Edits to a nanobody against an archaeal TRASH domain-containing protein

The nanobody covered a surface of this archaeal TRASH domain-containing protein made mostly of loops, bordered by strand, where acidic, polar and hydrophobic side chains lay close together. Nothing was measured in the laboratory: all structures were computed, and each outcome reflected a prediction of interface quality.

Target sequence: MTETLGLLVFEDENDVPKFTEDFNFTISREGYLTRDNEPIVCSCCNLVLKPKNLGAILPGSEVFYCADETCLADYVSEYLEK

Starting nanobody: QVQLVESGGGLVQAGGSLRLSCAVSGRNLDHAAIGWFRQAPGKEREFVATIWWDVDFTLYADSVKGRFTISRDTAKNMVFLQMNSLKIEDTALYYCAVAFRRPGGSFREPEVYDYWGQGTQVTVSS

Structure prediction before any mutation:
């Protein structure tokens, strides 16, 4: 994974399980990213996240984005231009 | 103009069953979370259950696990709460709510939900 615009970007789903402790989440038996038995969702579109559809994490926060390019554009608009 | 309309409330004896319905209109429900909350007189609004529209994920409050079942009909844009083995403590005004975006917080918290219905009364008698 790489860091772009302050985000940790994931291009390989096999990297996602390596960060469960760093970002305090679990991967359920069904393959969902969860915290406290709740799904973790894309902050832009509310998509329930899995390793395959996780695009990025904003370090130091609870903000996760799916891999959709329009959701990364929302991050730039919402967080970087403030 | 998102609208949520609850129905199916009423008076029921303890041990009985009711099925609540929530019709959601005004917006596409892709990735939505739709929840049920309840509020008894003199108490704060309490989480009951939430279902995600497009994945097989449900959440329940501990107090209702095993007795209540949340489900959905995607063709009709409806969410249901089947309430079995009702107790006097289940008496409350029941609300449905929808979340389309969540920058943070828990889906067990009412603040995460963007739009709310007017509520349907459930009264459980002994």
């Amino acid at each position: 994974m790489t860091e772009t615009l302050g985000l940790l970007v994931f291009e390989d789903e096999n990297d996602v399980p390596k960060f469960t402790e760093d970002f305090n989440f679990t991967i359920s038996r069904e393959g969902y990213l969860t915290r406290d038995n709740e799904p973790i969702v894309c902050s832009c579109c509310n998509l329930v996240l899995k390793p395959k559809n996780l695009g990025a994490i904003l370090p130091g926060s609870e903000v996760f984005y799916c891999a959709d390019e329009t959701c990364l554009a929302d991050y730039v608009s919402e967080y970087l231009e403030k | 103009q998102v609208q949520l309309v609850e129905s199916g409330g009423g008076l029921v004896q303890a041990g009985g069953s009711l099925r609540l319905s929530c019709a959601v209109s005004g917006r596409n429900l892709d990735h939505a979370a739709i929840g049920w909350f309840r509020q008894a007189p003199g108490k704060e609004r309490e989480f009951v259950a939430t279902i995600w529209w497009d994945v097989d994920f449900t959440l329940y409050a501990d107090s209702v696990k095993g007795r209540f079942t949340i489900s959905r009909d995607t063709a009709k844009n409806m969410v249901f709460l089947q309430m079995n083995s009702l107790k006097i403590e289940d008496t409350a005004l029941y609300y449905c709510a929808v979340a389309f975006r969540r920058p943070g917080g828990s889906f067990r918290e009412p603040e995460v939900y963007d739009y709310w219905g007017q509520g349907t009364q459930v009264t459980v008698s002994s």

Residues were numbered sequentially along each chain, without an antibody numbering scheme. Initially, binder loop CDR1 met target Cys45 to Leu47, CDR2 lay over the patch around target Tyr32, Pro39 and Val48, and CDR3 faced target Glu38 and Val41. All edits were in the binder. Each mutant was made from and compared with the reference, the best design up to that point.

Mutant 1. Pro103 to Arg and Gly104 to Tyr, both in CDR3, left the modelled interface essentially unchanged. Position 103 had no stable contact with either side chain. Tyr104 reached target Val63, a contact the glycine had lacked, but the pair brought no net benefit and was not kept.

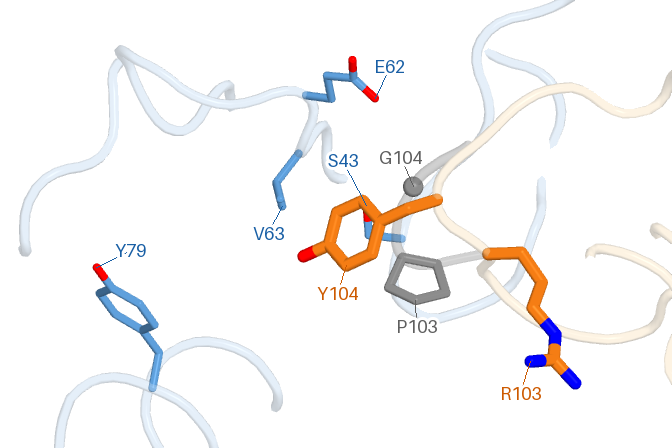
Gly104 to Tyr and Pro103 to Arg near target Ser43, Glu62, Val63 and Tyr79, with old side chains gray, new ones orange and target residues blue. Here and below, any dashes link polar atoms that lie close in one sampled model; the text follows the consensus of the predictions, so the two can differ.

Mutant 2. With Ala99 to Val and Pro103 to Arg in CDR3, the modelled interface improved greatly. Position 99 still only grazed target Asn46, and 103 remained unengaged. Elsewhere, Arg101 gained packing on target Cys44, Arg102 a backbone hydrogen bond to target Asn46, and Phe107 packing on target Glu38. The edits may have settled the loop's shape, though neither was tested alone. This became the reference.

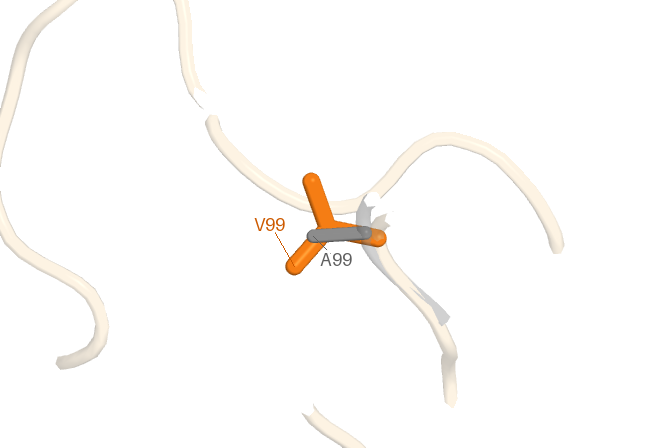
Ala99 to Val, with no target residue near enough to be drawn.

Mutant 3. Phe57 to Trp in CDR2 came out behind in the prediction. The larger ring kept target Tyr32, Thr34 and Pro39, added Ser28 and Asn37, and hydrogen-bonded to the Asn37 backbone. However, it left target Glu38, and binder Trp52 lost target Val48. Those losses may have outweighed the gains in this setting, and the reference stood.

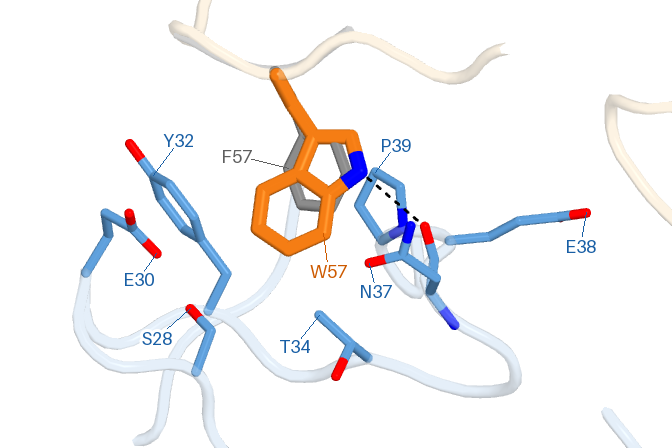
Phe57 to Trp among target Ser28, Tyr32, Thr34, Asn37, Glu38 and Pro39.

Mutant 4. His31 to Val in CDR1, with Phe107 to Tyr in CDR3, made the modelled interface deteriorate sharply. His31 had rested against target Cys45, Asn46 and Leu47, and Phe107 against target Glu38 and Val41. The mutant could not be placed reliably on the target, so the damage could not be traced to either edit.

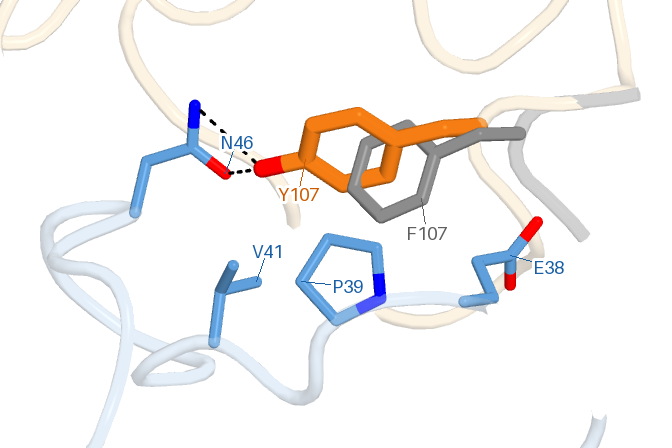
Phe107 to Tyr beside target Glu38, Pro39, Val41 and Asn46.

Mutant 5. The prediction put Ala32 to Met, in CDR1, behind the reference. Like alanine, methionine only brushed target Asn46, while Phe57 lost its packing on target Glu38 and Arg102 its backbone hydrogen bond to target Asn46. The longer side chain may have nudged the neighbouring loops.

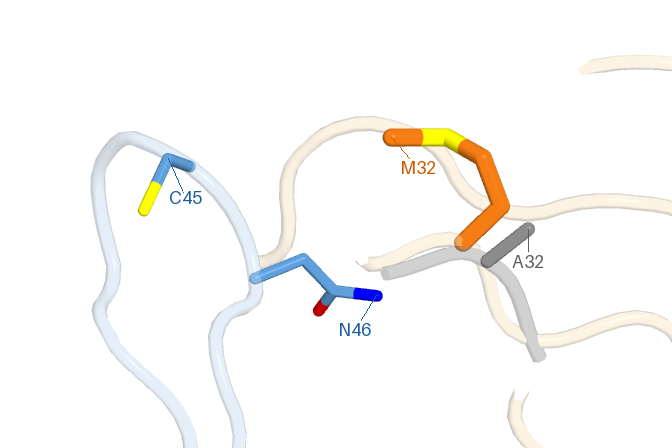
Ala32 to Met near target Cys45 and Asn46.

Mutant 6. Val55 to Phe in CDR2 and Arg108 to Met in CDR3 came out far behind in the prediction. Phe55 added target Pro39 to the Tyr32 and Val48 contacts of valine, but Trp52, Phe57 and Arg102 each lost some packing. Uncharged Met108 gave up arginine's salt bridge with target Glu38 and its hydrogen bond to the target Asp36 backbone. Either crowding or the lost charge could have been responsible.

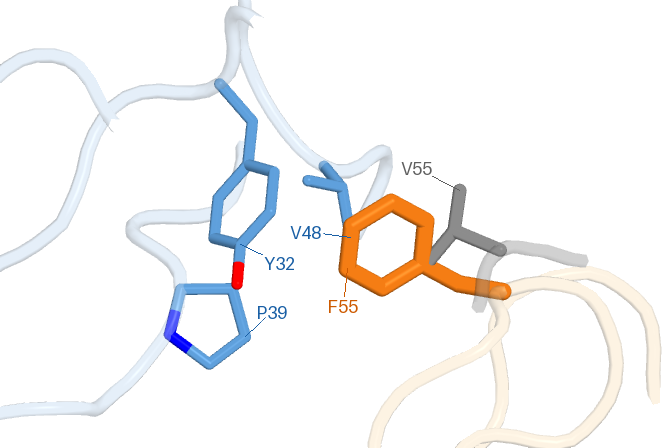
Val55 to Phe against target Tyr32, Pro39 and Val48.

Mutant 7. After Ala33 to Phe in CDR1, the modelled interface deteriorated severely. Alanine had made only marginal contact with target Asn46, and with phenylalanine no dependable binding arrangement emerged. The position probably lacked room for a ring.

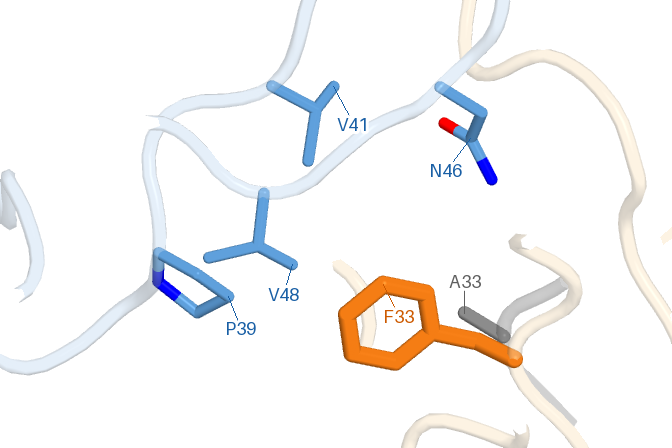
Ala33 to Phe near target Pro39, Val41, Asn46 and Val48.

Mutant 8. Arg102 to Lys in CDR3 came out ahead in the prediction and became the reference. Both residues packed on target Val41 and made a backbone hydrogen bond to target Asn46. Lysine kept the positive charge with a smaller tip, but the contacts did not explain the gain.

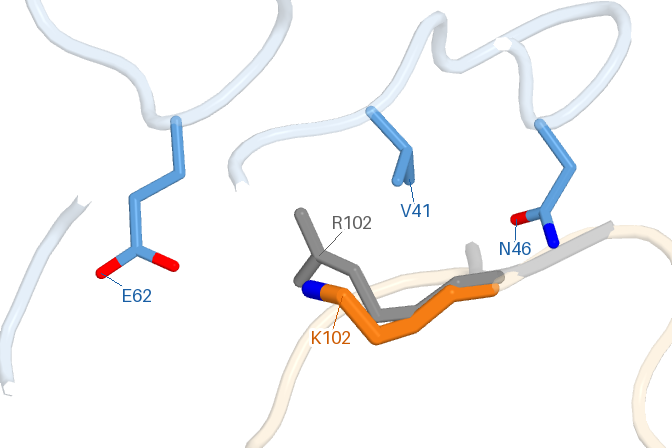
Arg102 to Lys beside target Val41, Asn46 and Glu62.

Mutant 9. Combining Val55 to Tyr in CDR2 with Arg101 to Met in CDR3 made the modelled interface deteriorate greatly. Tyr55 retained target Tyr32 and Val48 and added a hydrogen bond to the Val48 backbone. Met101, however, lost arginine's salt bridge with target Asp74 and its hydrogen bond to the target Ser43 backbone, and scarcely reached Cys44. These polar losses were a plausible cause, although the tyrosine could have contributed.

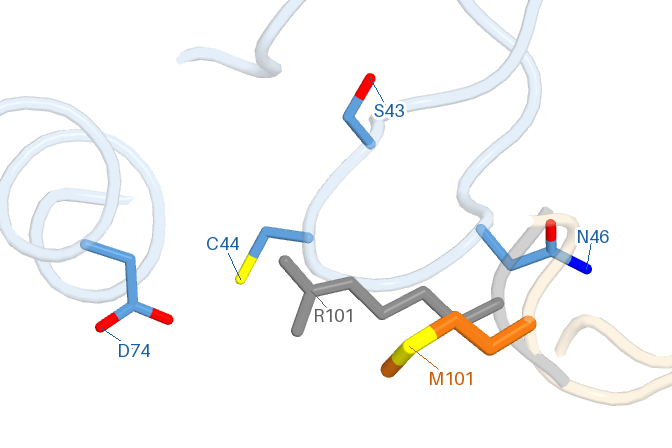
Arg101 to Met near target Ser43, Cys44, Asn46 and Asp74.

Mutant 10. His31 to Thr in CDR1 and Val55 to Ile in CDR2 fell behind in the prediction. Thr31 kept the contacts with target Asn46 and Leu47, and traded packing on target Cys45 for a hydrogen bond to its backbone. Ile55 met target Tyr32 and Val48, as valine had. Loss of the broad histidine ring may have mattered, but it was not isolated.

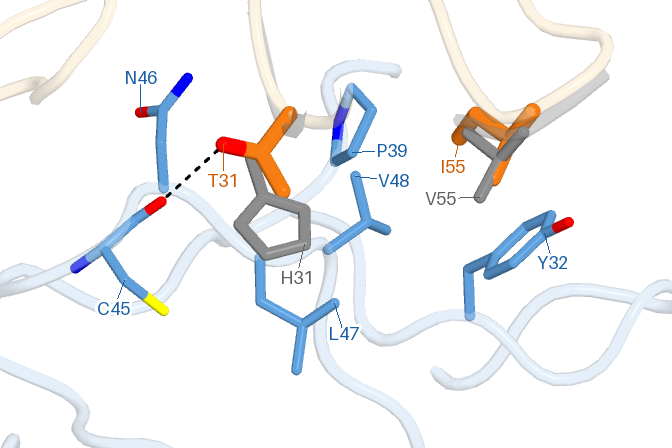
His31 to Thr and Val55 to Ile with target Tyr32, Pro39, Cys45, Asn46, Leu47 and Val48.

Mutant 11. The modelled interface deteriorated with Ala33 to Ser in CDR1 and Phe107 to Asn in CDR3. Ser33, like alanine, just touched target Asn46. Asn107 preserved the backbone hydrogen bond to target Glu38 but lost the ring's packing on Glu38 and Val41. New salt bridges, from Lys102 to target Glu38 and from Arg103 to target Glu78, apparently did not compensate.

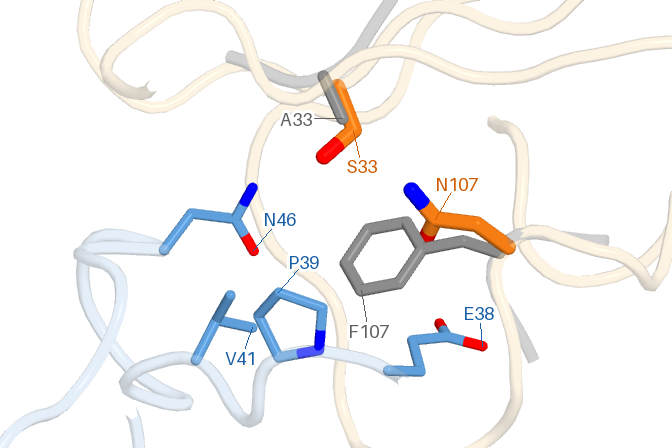
Phe107 to Asn and Ala33 to Ser near target Glu38, Pro39, Val41 and Asn46.

Mutant 12. His31 to Ser in CDR1, with Val99 back to Ala in CDR3, came out far behind in the prediction. Ser31 held on to target Asn46 but, being short, no longer covered Cys45 or Leu47. Ala99 formed a backbone hydrogen bond to target Asn46, which valine had only grazed. Reduced packing at 31, an altered CDR3 shape, or both could have explained the decline.

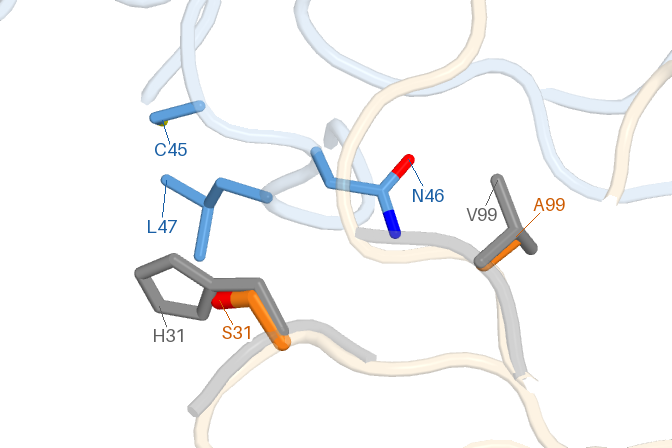
His31 to Ser and Val99 to Ala beside target Cys45, Asn46 and Leu47.

Mutant 13. With Val55 to Ile and Phe57 to Trp together in CDR2, the modelled interface improved, giving a new reference. Ile55 now reached target Pro39 as well as Tyr32 and Val48. Trp57 repeated the contacts of mutant 3, including the hydrogen bond to the target Asn37 backbone, and Trp52 again lost target Val48. Each edit had earlier appeared in a mutant that fell behind. The longer isoleucine may have filled space beside the tryptophan, although Lys102 also distinguished this design from mutant 3.

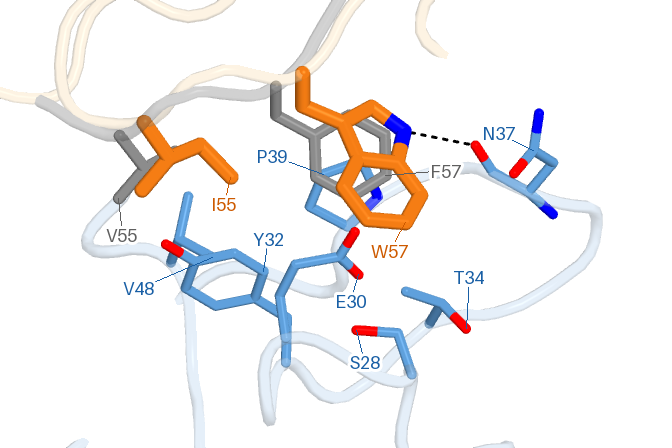
Phe57 to Trp and Val55 to Ile against target Ser28, Tyr32, Thr34, Asn37, Pro39 and Val48.

Mutant 14. Leu59 to Phe in CDR2 and Phe100 to Val in CDR3 caused a large deterioration in the modelled interface. Leucine had packed on target Asn37 and Glu38, whereas Phe59 kept only Asn37. Position 100 stayed in slight contact with target Cys45 and Asn46, yet adjacent Arg101 lost its hydrogen bond to the target Cys44 backbone. The ring at 100 may have supported the loop.

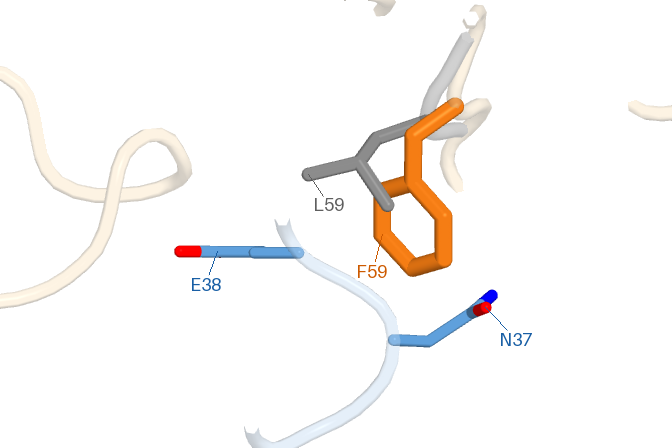
Leu59 to Phe beside target Asn37 and Glu38.

Mutant 15. Arg101 to Met, alone this time, came out behind in the prediction. Methionine still packed on target Cys44 but could replace neither the salt bridge with target Asp74 nor the hydrogen bonds to the Ser43 and Cys44 backbone. This suggested that the site needed arginine's charged, hydrogen-donating tip as well as its length.

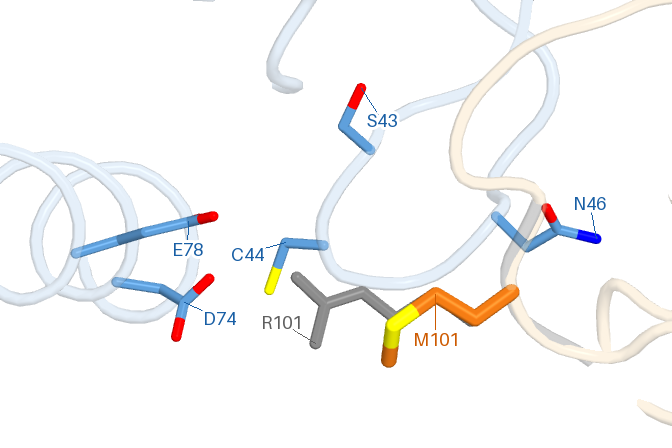
Arg101 to Met near target Ser43, Cys44, Asn46, Asp74 and Glu78.

Mutant 16. His31 to Gly in CDR1 and Phe100 to Glu in CDR3 left the design far behind in the prediction, with no reliable placement on the target. Glycine removed the side chain that had covered target Asn46 and Leu47, while glutamate brought negative charge toward an already acidic protein. Their effects could not be separated.

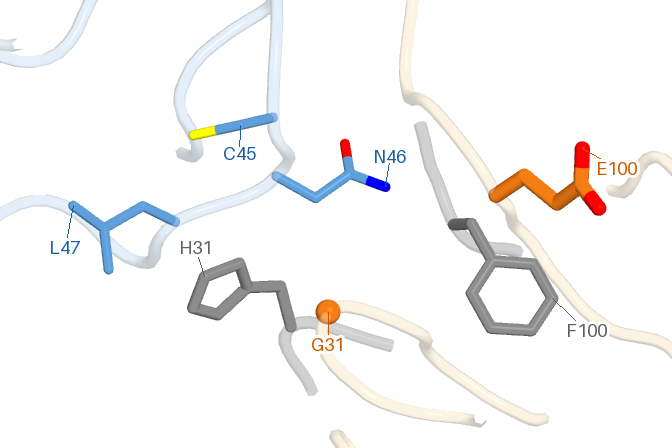
His31 to Gly and Phe100 to Glu near target Cys45, Asn46 and Leu47.

Mutant 13 was the best design overall, carrying Ile55, Trp57, Val99, Lys102 and Arg103. Its interface was confidently predicted and came out far ahead of the starting one.

Final nanobody: QVQLVESGGGLVQAGGSLRLSCAVSGRNLDHAAIGWFRQAPGKEREFVATIWWDIDWTLYADSVKGRFTISRDTAKNMVFLQMNSLKIEDTALYYCAVVFRKRGGSFREPEVYDYWGQGTQVTVSS

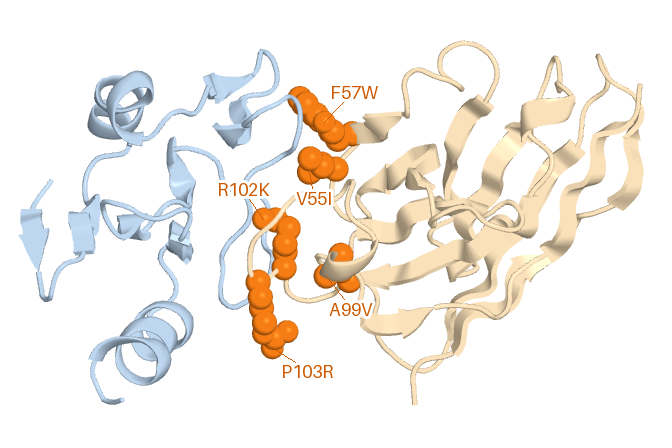
The final complex, with the target pale blue, the binder pale orange and side chains differing from the start as orange spheres.

For this target, the predictions favored hydrophobic cover of the Tyr32, Pro39 and Val48 patch by binder Trp52, Ile55 and Trp57, the last two introduced as a pair, with Leu59 on target Asn37 and Glu38. They favored positive charge facing the acidic residues: Arg101 at target Asp74 and, less directly tested, Arg108 at target Glu38, which Ser106 also hydrogen-bonded. Target Val41 was best met by Lys102 and Phe107, and target Asn46 and Leu47 by His31. Val99 and Arg103 were favored together despite little direct contact.

The clearest things to avoid were bulk at binder positions 32 and 33 and loss of the arginine at 101. Smaller residues at 31 or 100, aromatics at 55 or 59, and replacements of Phe107 also fared poorly in the predictions, though only in combination with other edits.